# Nanobody design against a PucR family regulator

The target was a PucR family transcriptional regulator from Actinomycetes, possibly a single domain of it. The site spanned a helical stretch, the loop after it and the beginning of the next helix.

Target sequence: MSPSKDLLRTAEVFLDAGGVASIAAAHLHVHRTTLYYRLSRITETTGLDLQDGLDRLTLHLAIKAAKVCGYL

Starting nanobody: QVQLVESGGGLVQPGGSLRLSCVASGFTISSFDVNWFRQAPGKEREFVAGVYGRTGATYYADSVKGRFTVSRDDAKNTVYLQMNSLKPEDTGVYYCKRLPGRYDPDLWGQGTQVTVSS

A model of the two together, with the target as the first chain:
């Protein structure tokens, strides 16, 4: 029912794992192929390239800031 | 000039196979994520399969897993979609899309028609 919340959690877990797909997939309890699909959807939705260090920082910071400020 | 050109579509019978090509010009295809989408008549475009940037990892929609395979040939700057065991519900226009990068907007190909009918 909340696909955007699943994508947001996936992004946070992936970024918290330092961009290591195998670690993120394990924490999310999904197959690696599902993780890569979700990462592609995150890129489409945000316009941010999750293979780029600055784009990772941008998204990671935005997620953490939003949680601290109570928007998530 | 930056573009993607799809080819390889056509008419096939159910159970048949087709191989689509997505040729990139003006940029290095392995620097980007590339997804295949399809659009059936009267329906919205849907994700089919893709290849993740520099790792080359592939991923698929549930409806095509085991039947379709994405591959990439960096020397030819091309992404392929091998479609096997085709069904009538696979009919549609197939598009490749370069997902955005930090300095590069997303980019769509023009599409290639795939028709599966008996």
């Amino acid at each position: 029912m909340s696909p955007s919340k699943d994508l947001l959690r996936t992004a946070e877990v992936f970024l918290d794992a330092g961009g290591v797909a195998s670690i993120a997939a394990a924490h999310l309890h999904v197959h690696r192929t599902t993780l890569y699909y979700r990462l592609s959807r995150i890129t489409e939705t945000t316009g941010l390239d999750l293979q780029d260090g600055l784009d990772r920082l941008t998204l990671h910071l935005a997620i953490k800031a939003a949680k601290v400020c109570g928007y998530l | 000039q930056v573009q993607l050109v799809e080819s390889g579509g056509g008419l096939v019978q159910p159970g048949g196979s087709l191989r689509l090509s997505c040729v990139a010009s003006g940029f290095t295809i392995s620097s980007f994520d590339v997804n295949w989408f399809r659009q059936a008549p009267g329906k919205e475009r849907e994700f089919v399969a893709g290849v993740y940037g520099r790792t080359g990892a592939t991923y698929y929609a549930d409806s095509v897993k085991g039947r379709f395979t994405v591959s990439r040939d960096d020397a030819k700057n091309t992404v392929y979609l091998q479609m096997n065991s085709l069904k009538p519900e696979d009919t549609g226009v197939y598009y490749c899309k370069r997902l955005p990068g930090r300095y590069d907007p997303d980019l769509w190909g023009q599409g290639t028609q795939v028709t599966v009918s008996s």

Numbering is sequential along each chain and follows no antibody scheme. All structures and binding outcomes were computed, and none was measured in the lab. Each mutant was made from the baseline, the best design up to that point, and its substitutions were dropped unless noted. The starting nanobody could not be placed reliably on the target.

## CDR2 and the neighbouring loops

The predicted binding verdict on D33→P/Y52→F/R54→S was an improvement. A pose emerged, with binder F52 against target Y36, L39, S40 and Q51, and binder S54 hydrogen-bonded to Q51. Binder P33 made no lasting contact, though its rigidity may have shaped CDR1. All three were kept, with no way to divide the credit.

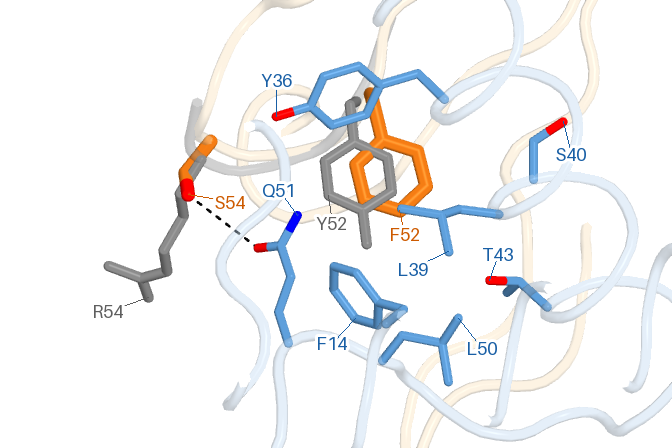
Y52→F and R54→S near target Y36, L39, S40 and Q51, with old side chains gray, new ones orange and target residues blue. Each close-up shows one of several predicted models, with close polar atoms joined by dashes; some don't hold up in repeat predictions, and the text doesn't count them.

With G53→D/G101→Y/R102→K, the modelled binder held the target far less firmly. No reliable pose remained. Binder R102 had formed salt bridges with target D52 and D55, while G53 had grazed target Q51 and G101 had grazed G47 and D49. Lysine preserves the charge, so crowding at the former glycines was a plausible cause.

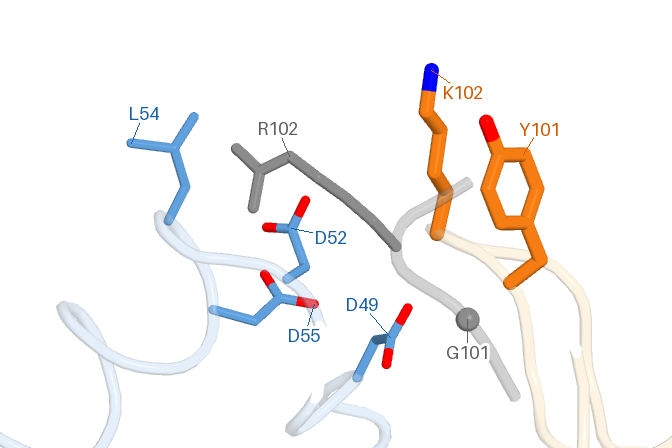
R102→K and G101→Y laid onto the earlier pose, near target D49, D52, L54 and D55.

The F52→E/L99→F mutant was predicted to be severely impaired. Its placement became uncertain. Glutamate replaced the ring lying on target Y36 and L39 with a charge, while phenylalanine added bulk where leucine had fitted against target S40, T43 and E44. Either could have been responsible.

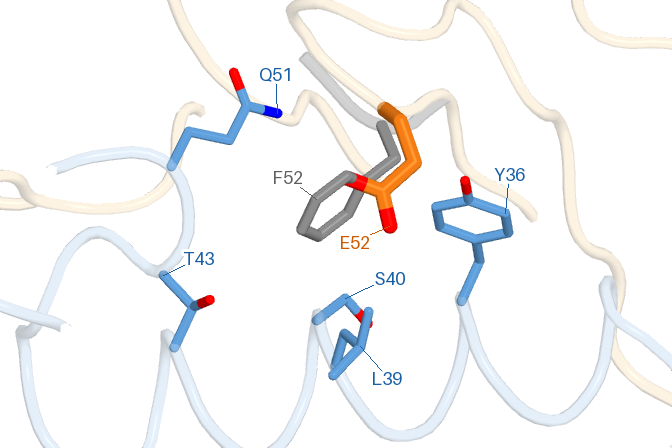
F52→E laid onto the earlier pose, near target Y36, L39 and Q51.

Built from the same baseline, Y59→I was by far the weaker binder in the model. This substitution alone left no dependable pose. The tyrosine had covered target T33, Y36, Y37 and S40, a surface that a shorter, branched side chain probably could not span.

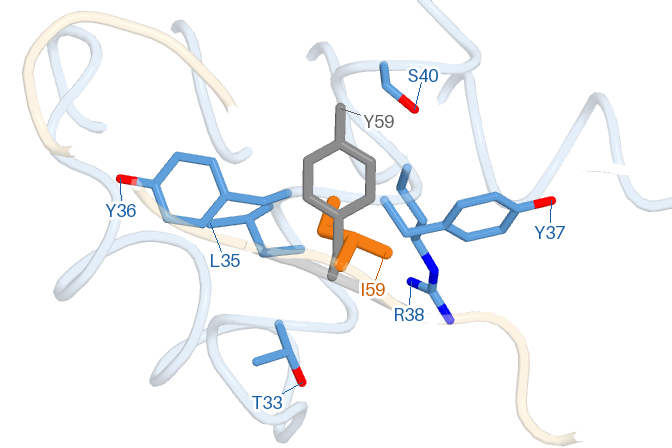
Y59→I laid onto the earlier pose, near target T33, Y36, Y37 and S40.

Computationally, F52→Y/S54→K bound much more favorably than the baseline. The restored tyrosine met the same target residues as phenylalanine. A backbone hydrogen bond to target Q51 replaced the serine's bond, and binder S31 gained another to Q51, perhaps securing the target loop. Both substitutions were carried forward.

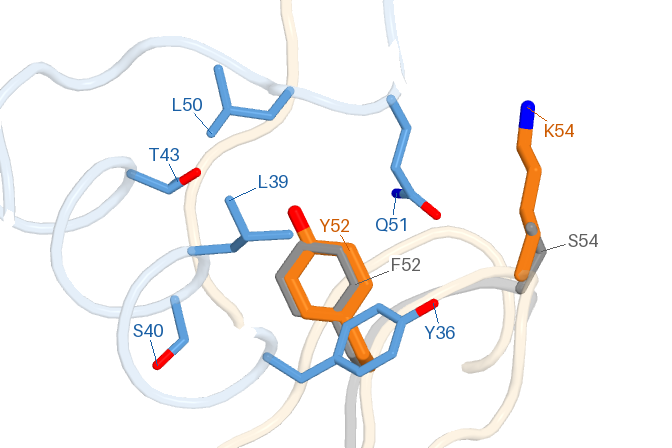
F52→Y and S54→K near target Y36, L39, S40 and Q51.

P33→K/A57→S/Y59→L was expected to impair binding greatly. The model no longer settled on a pose. Binder P33 had only brushed target Q51, but A57 had rested on target Y36 and Y59 on the broader patch around it. Losing that ring again was the likeliest explanation, though it was not isolated here.

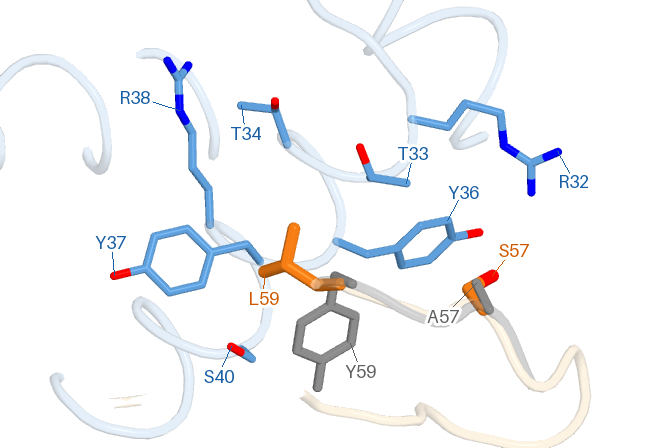
Y59→L and A57→S laid onto the earlier pose, near target T33, Y36 and Y37.

## The end of CDR3

For D104→Y, the computed verdict was better binding. The aspartate had no stable partner, whereas tyrosine hydrogen-bonded to target D49, and binder R102 gained a backbone hydrogen bond to target D55. Trading a negative charge for a hydrogen-bond donor probably suited this acidic region. The mutant became the baseline.

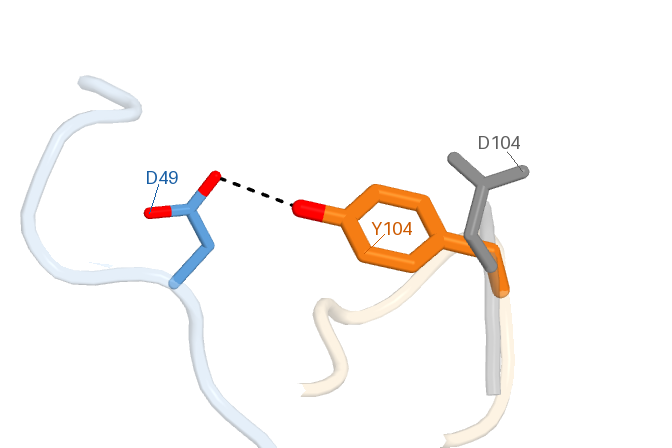
D104→Y beside target D49.

## The surface around target Y36

With P33→Q/Y52→N, the predicted hold on the target was much looser. Asparagine still reached target Y36 but lost L39 and Q51, and the glutamine made only glancing contacts. Binder G53 and K54 gained bonds to target Q51 as S31 lost its own. These apparently could not make up for the missing ring.

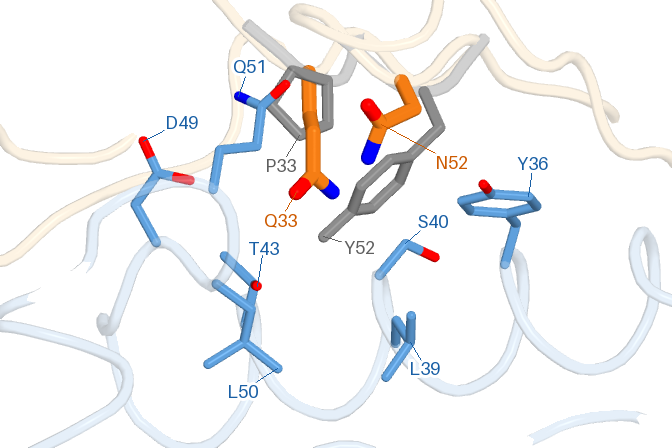
Y52→N and P33→Q near target Y36, L39 and Q51.

Modelled binding of Y52→D/L99→F was badly impaired. No credible pose was found. An acid again displaced the ring on target Y36 and L39, and again came with phenylalanine at binder position 99, so their effects remained entangled.

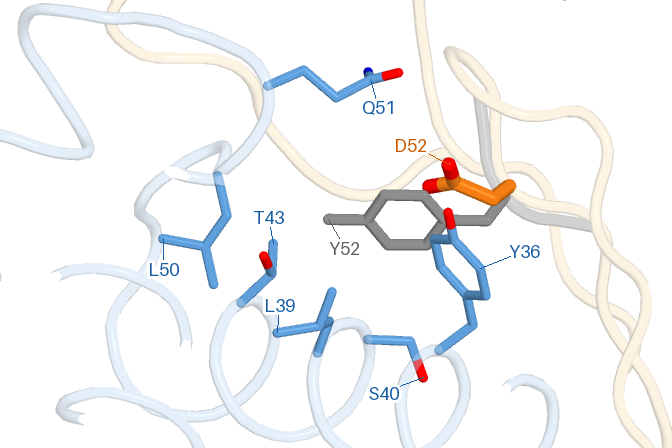
Y52→D laid onto the earlier pose, near target Y36, L39 and Q51.

G53→S/A57→Y/Y59→V gave a far weaker predicted binder than its parent. It could not be placed with confidence. Valine removed the ring covering target Y36, Y37 and S40, while the larger residues at binder positions 53 and 57 may have crowded target Q51 and Y36.

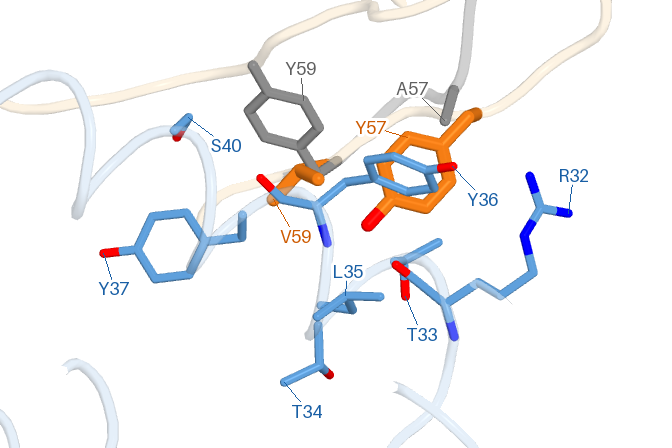
Y59→V and A57→Y laid onto the earlier pose, near target Y36, Y37 and S40.

In the calculations, P33→T/T55→D compared favorably with the baseline. Binder D55 kept the packing against target Y36 and added a hydrogen bond, a natural pairing of carboxylate and tyrosine. That may have explained the gain, since binder T33 only skimmed target S40 and binder Y52 lost its packing on Q51. Both substitutions were retained.

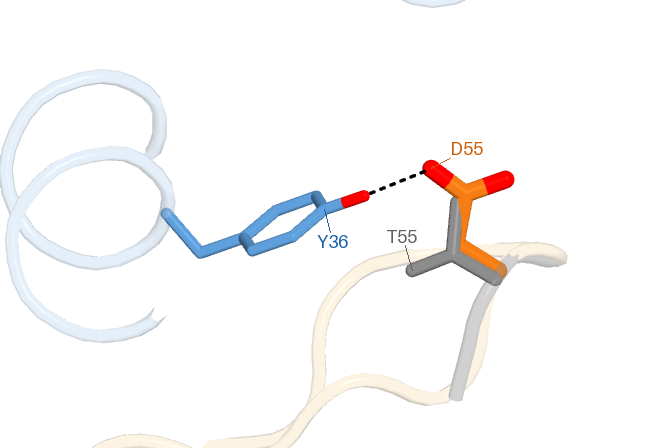
T55→D beside target Y36.

## Target S40 and E44

N35→H/L99→T was predicted to weaken binding sharply. Binder N35 had hydrogen-bonded to both target S40 and E44, but histidine kept only the E44 bond and leaned on S40. The smaller threonine scarcely reached target T43 and E44, where leucine had packed. New packing of binder Y104 on target D49 seemingly did not compensate.

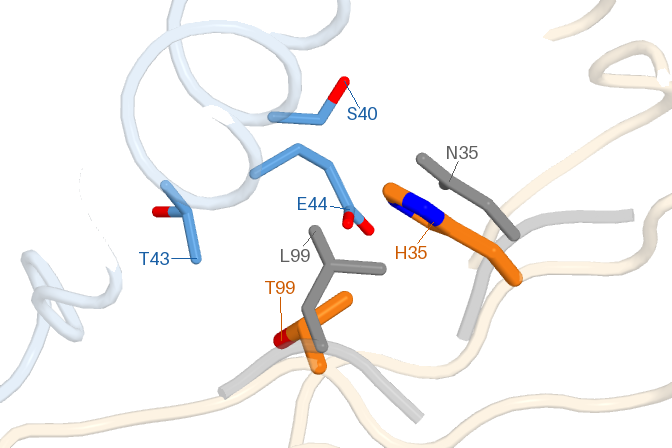
N35→H and L99→T near target S40, T43 and E44.

The modelled verdict on N35→Y/K97→E was much worse binding. No trustworthy pose survived. Binder K97 had formed a salt bridge with target E44, so glutamate probably turned attraction into repulsion. Tyrosine also put a large ring where asparagine had bridged target S40 and E44.

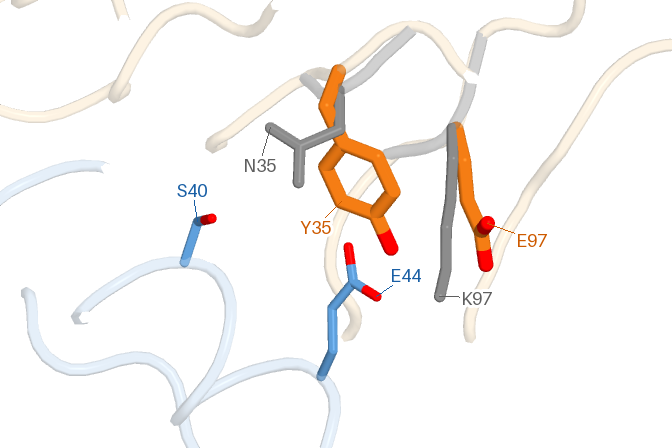
N35→Y and K97→E laid onto the earlier pose, near target S40 and E44.

## CDR3 and the acidic loop

With R102→T, the binder was predicted to hold the target about as firmly as before. Threonine lost the packing on target L54 and D55 and the salt bridge to D55, but kept the backbone bond and added another hydrogen bond to D55. Binder Y104 also packed on target D49. The positive charge thus appeared dispensable, although the baseline kept arginine.

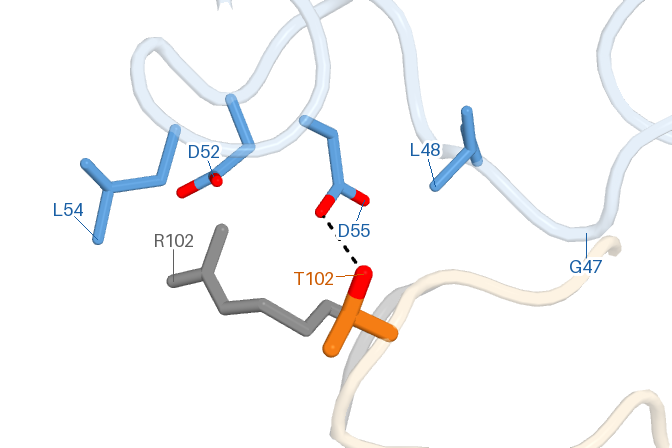
R102→T near target L54 and D55.

Predicted binding of K54→S/G101→S/Y104→L was impaired. Leucine could not reproduce the tyrosine's hydrogen bond to target D49, a plausible cause. Binder S101 stayed in light contact with the loop, while new bonds from binder S54 to target Q51 and from the R102 backbone to target G47 brought no net benefit.

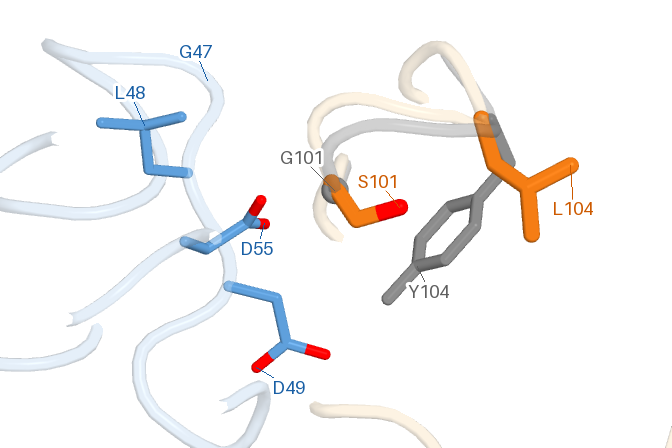
G101→S and Y104→L near target G47, D49 and D55.

## Binder positions 59, 100 and 101

Against the baseline, Y59→N/P100→V was computed to be much the weaker binder. Its pose was unresolved. Asparagine gave up the broad ring on target T33, Y36, Y37 and S40. Valine replaced a proline that had sat on target T43 and G47 and may have stiffened CDR3.

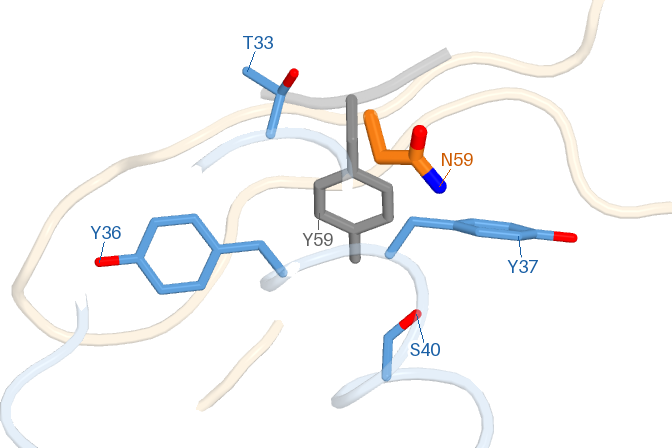
Y59→N near target T33, Y36, Y37 and S40.

Computationally, Y59→R bound far less favorably than the baseline. Arginine still lay against target Y36 and Y37 and hydrogen-bonded to S40, but lost target T33. The bond from binder S31 to target Q51 and the salt bridge from binder K97 to target E44 also disappeared, suggesting that the tyrosine helped seat the whole nanobody.

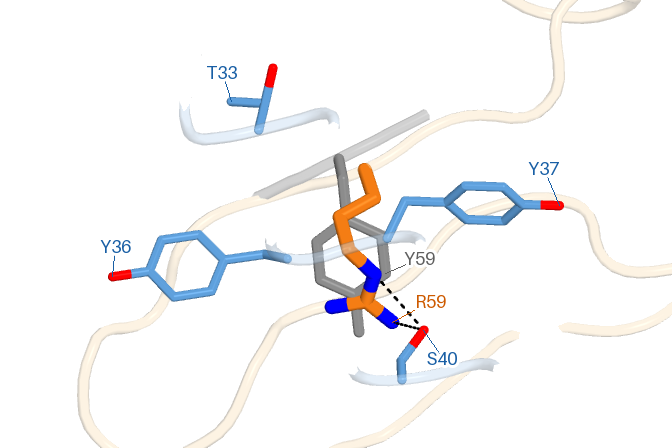
Y59→R near target T33, Y36, Y37 and S40.

G101→L was expected to impair binding. Glycine had lightly touched target G47, L48, D49 and D55, whereas leucine packed on D49 alone. Binder Y52 gained contacts with target S40, T43 and the L50 backbone, but binder S31 and K54 lost their bonds to Q51, and N35 its bond to E44. The added bulk seemed to shift the pose.

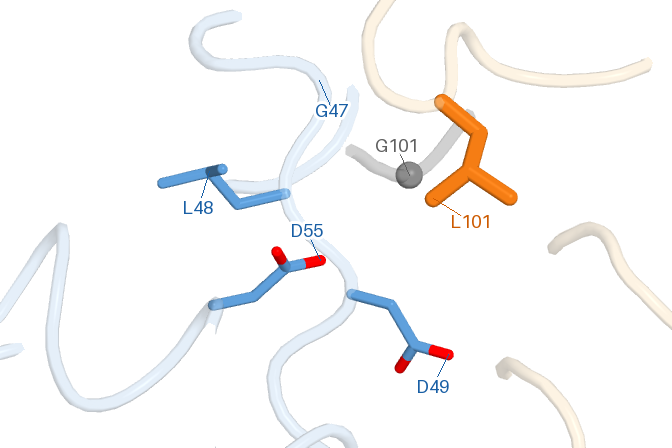
G101→L near target G47, L48, D49 and D55.

The prediction for G101→M was far worse binding. Methionine merely brushed target G47 and D49. Binder Y52 made the same gains as with leucine, while hydrogen bonds were lost from binder S31, N35 and D55 to target Q51, E44 and Y36, respectively. This too suggested little room for a side chain.

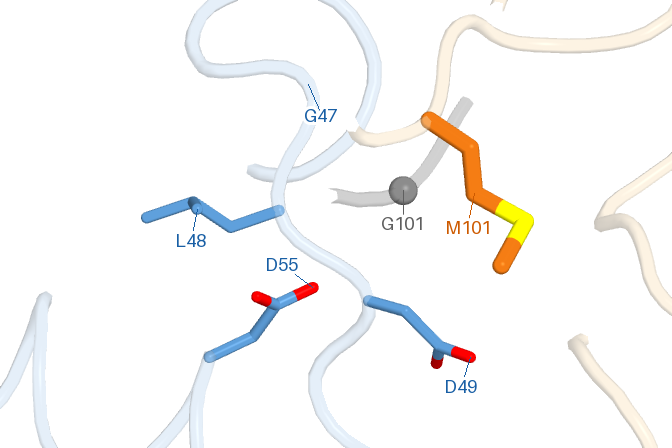
G101→M near target G47, L48, D49 and D55.

## What the target wants from a binder

The best design was the baseline set by P33→T/T55→D, which differed from the start by D33→T/R54→K/T55→D/D104→Y. It had a confident modelled interface and far better predicted binding than the start.

Final sequence: QVQLVESGGGLVQPGGSLRLSCVASGFTISSFTVNWFRQAPGKEREFVAGVYGKDGATYYADSVKGRFTVSRDDAKNTVYLQMNSLKPEDTGVYYCKRLPGRYYPDLWGQGTQVTVSS

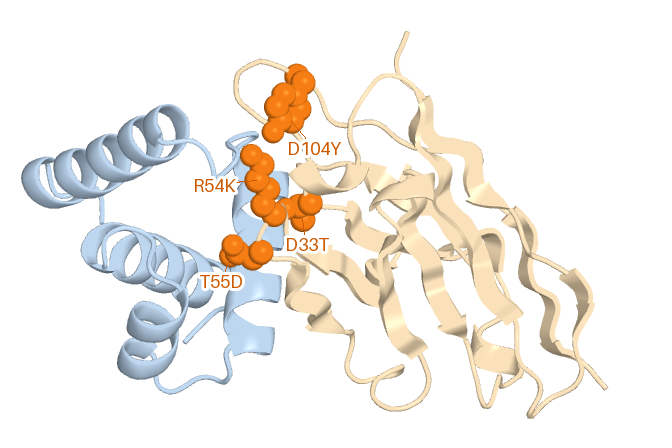
The final complex, with the target pale blue, the binder pale orange and side chains that differ from the start as orange spheres.

The predictions favored aromatic cover for the target's helical face: binder Y59 across target T33, Y36, Y37 and S40, binder Y52 on Y36 and L39, and framework F47 on Y37. Beside target Y36, they favored a small A57 and a hydrogen-bonding D55 in the binder. Around target S40, T43 and E44, the preferred binder combination was a compact polar N35, a positive K97, an aliphatic L99 and P100, although these were only ever changed alongside other positions.

Along the target loop, the models favored backbone hydrogen bonds from binder S31 and K54 to Q51, a donor such as binder Y104 for D49, and glycine at binder position 101. Position 102 accepted either arginine or threonine opposite target D55.

The clearest things to avoid were replacing binder Y59 and adding bulk at position 101. Mutants with a nonaromatic residue at 52, an acid at 97 or a replacement for G53 also fared poorly in the predictions, though always with other substitutions present.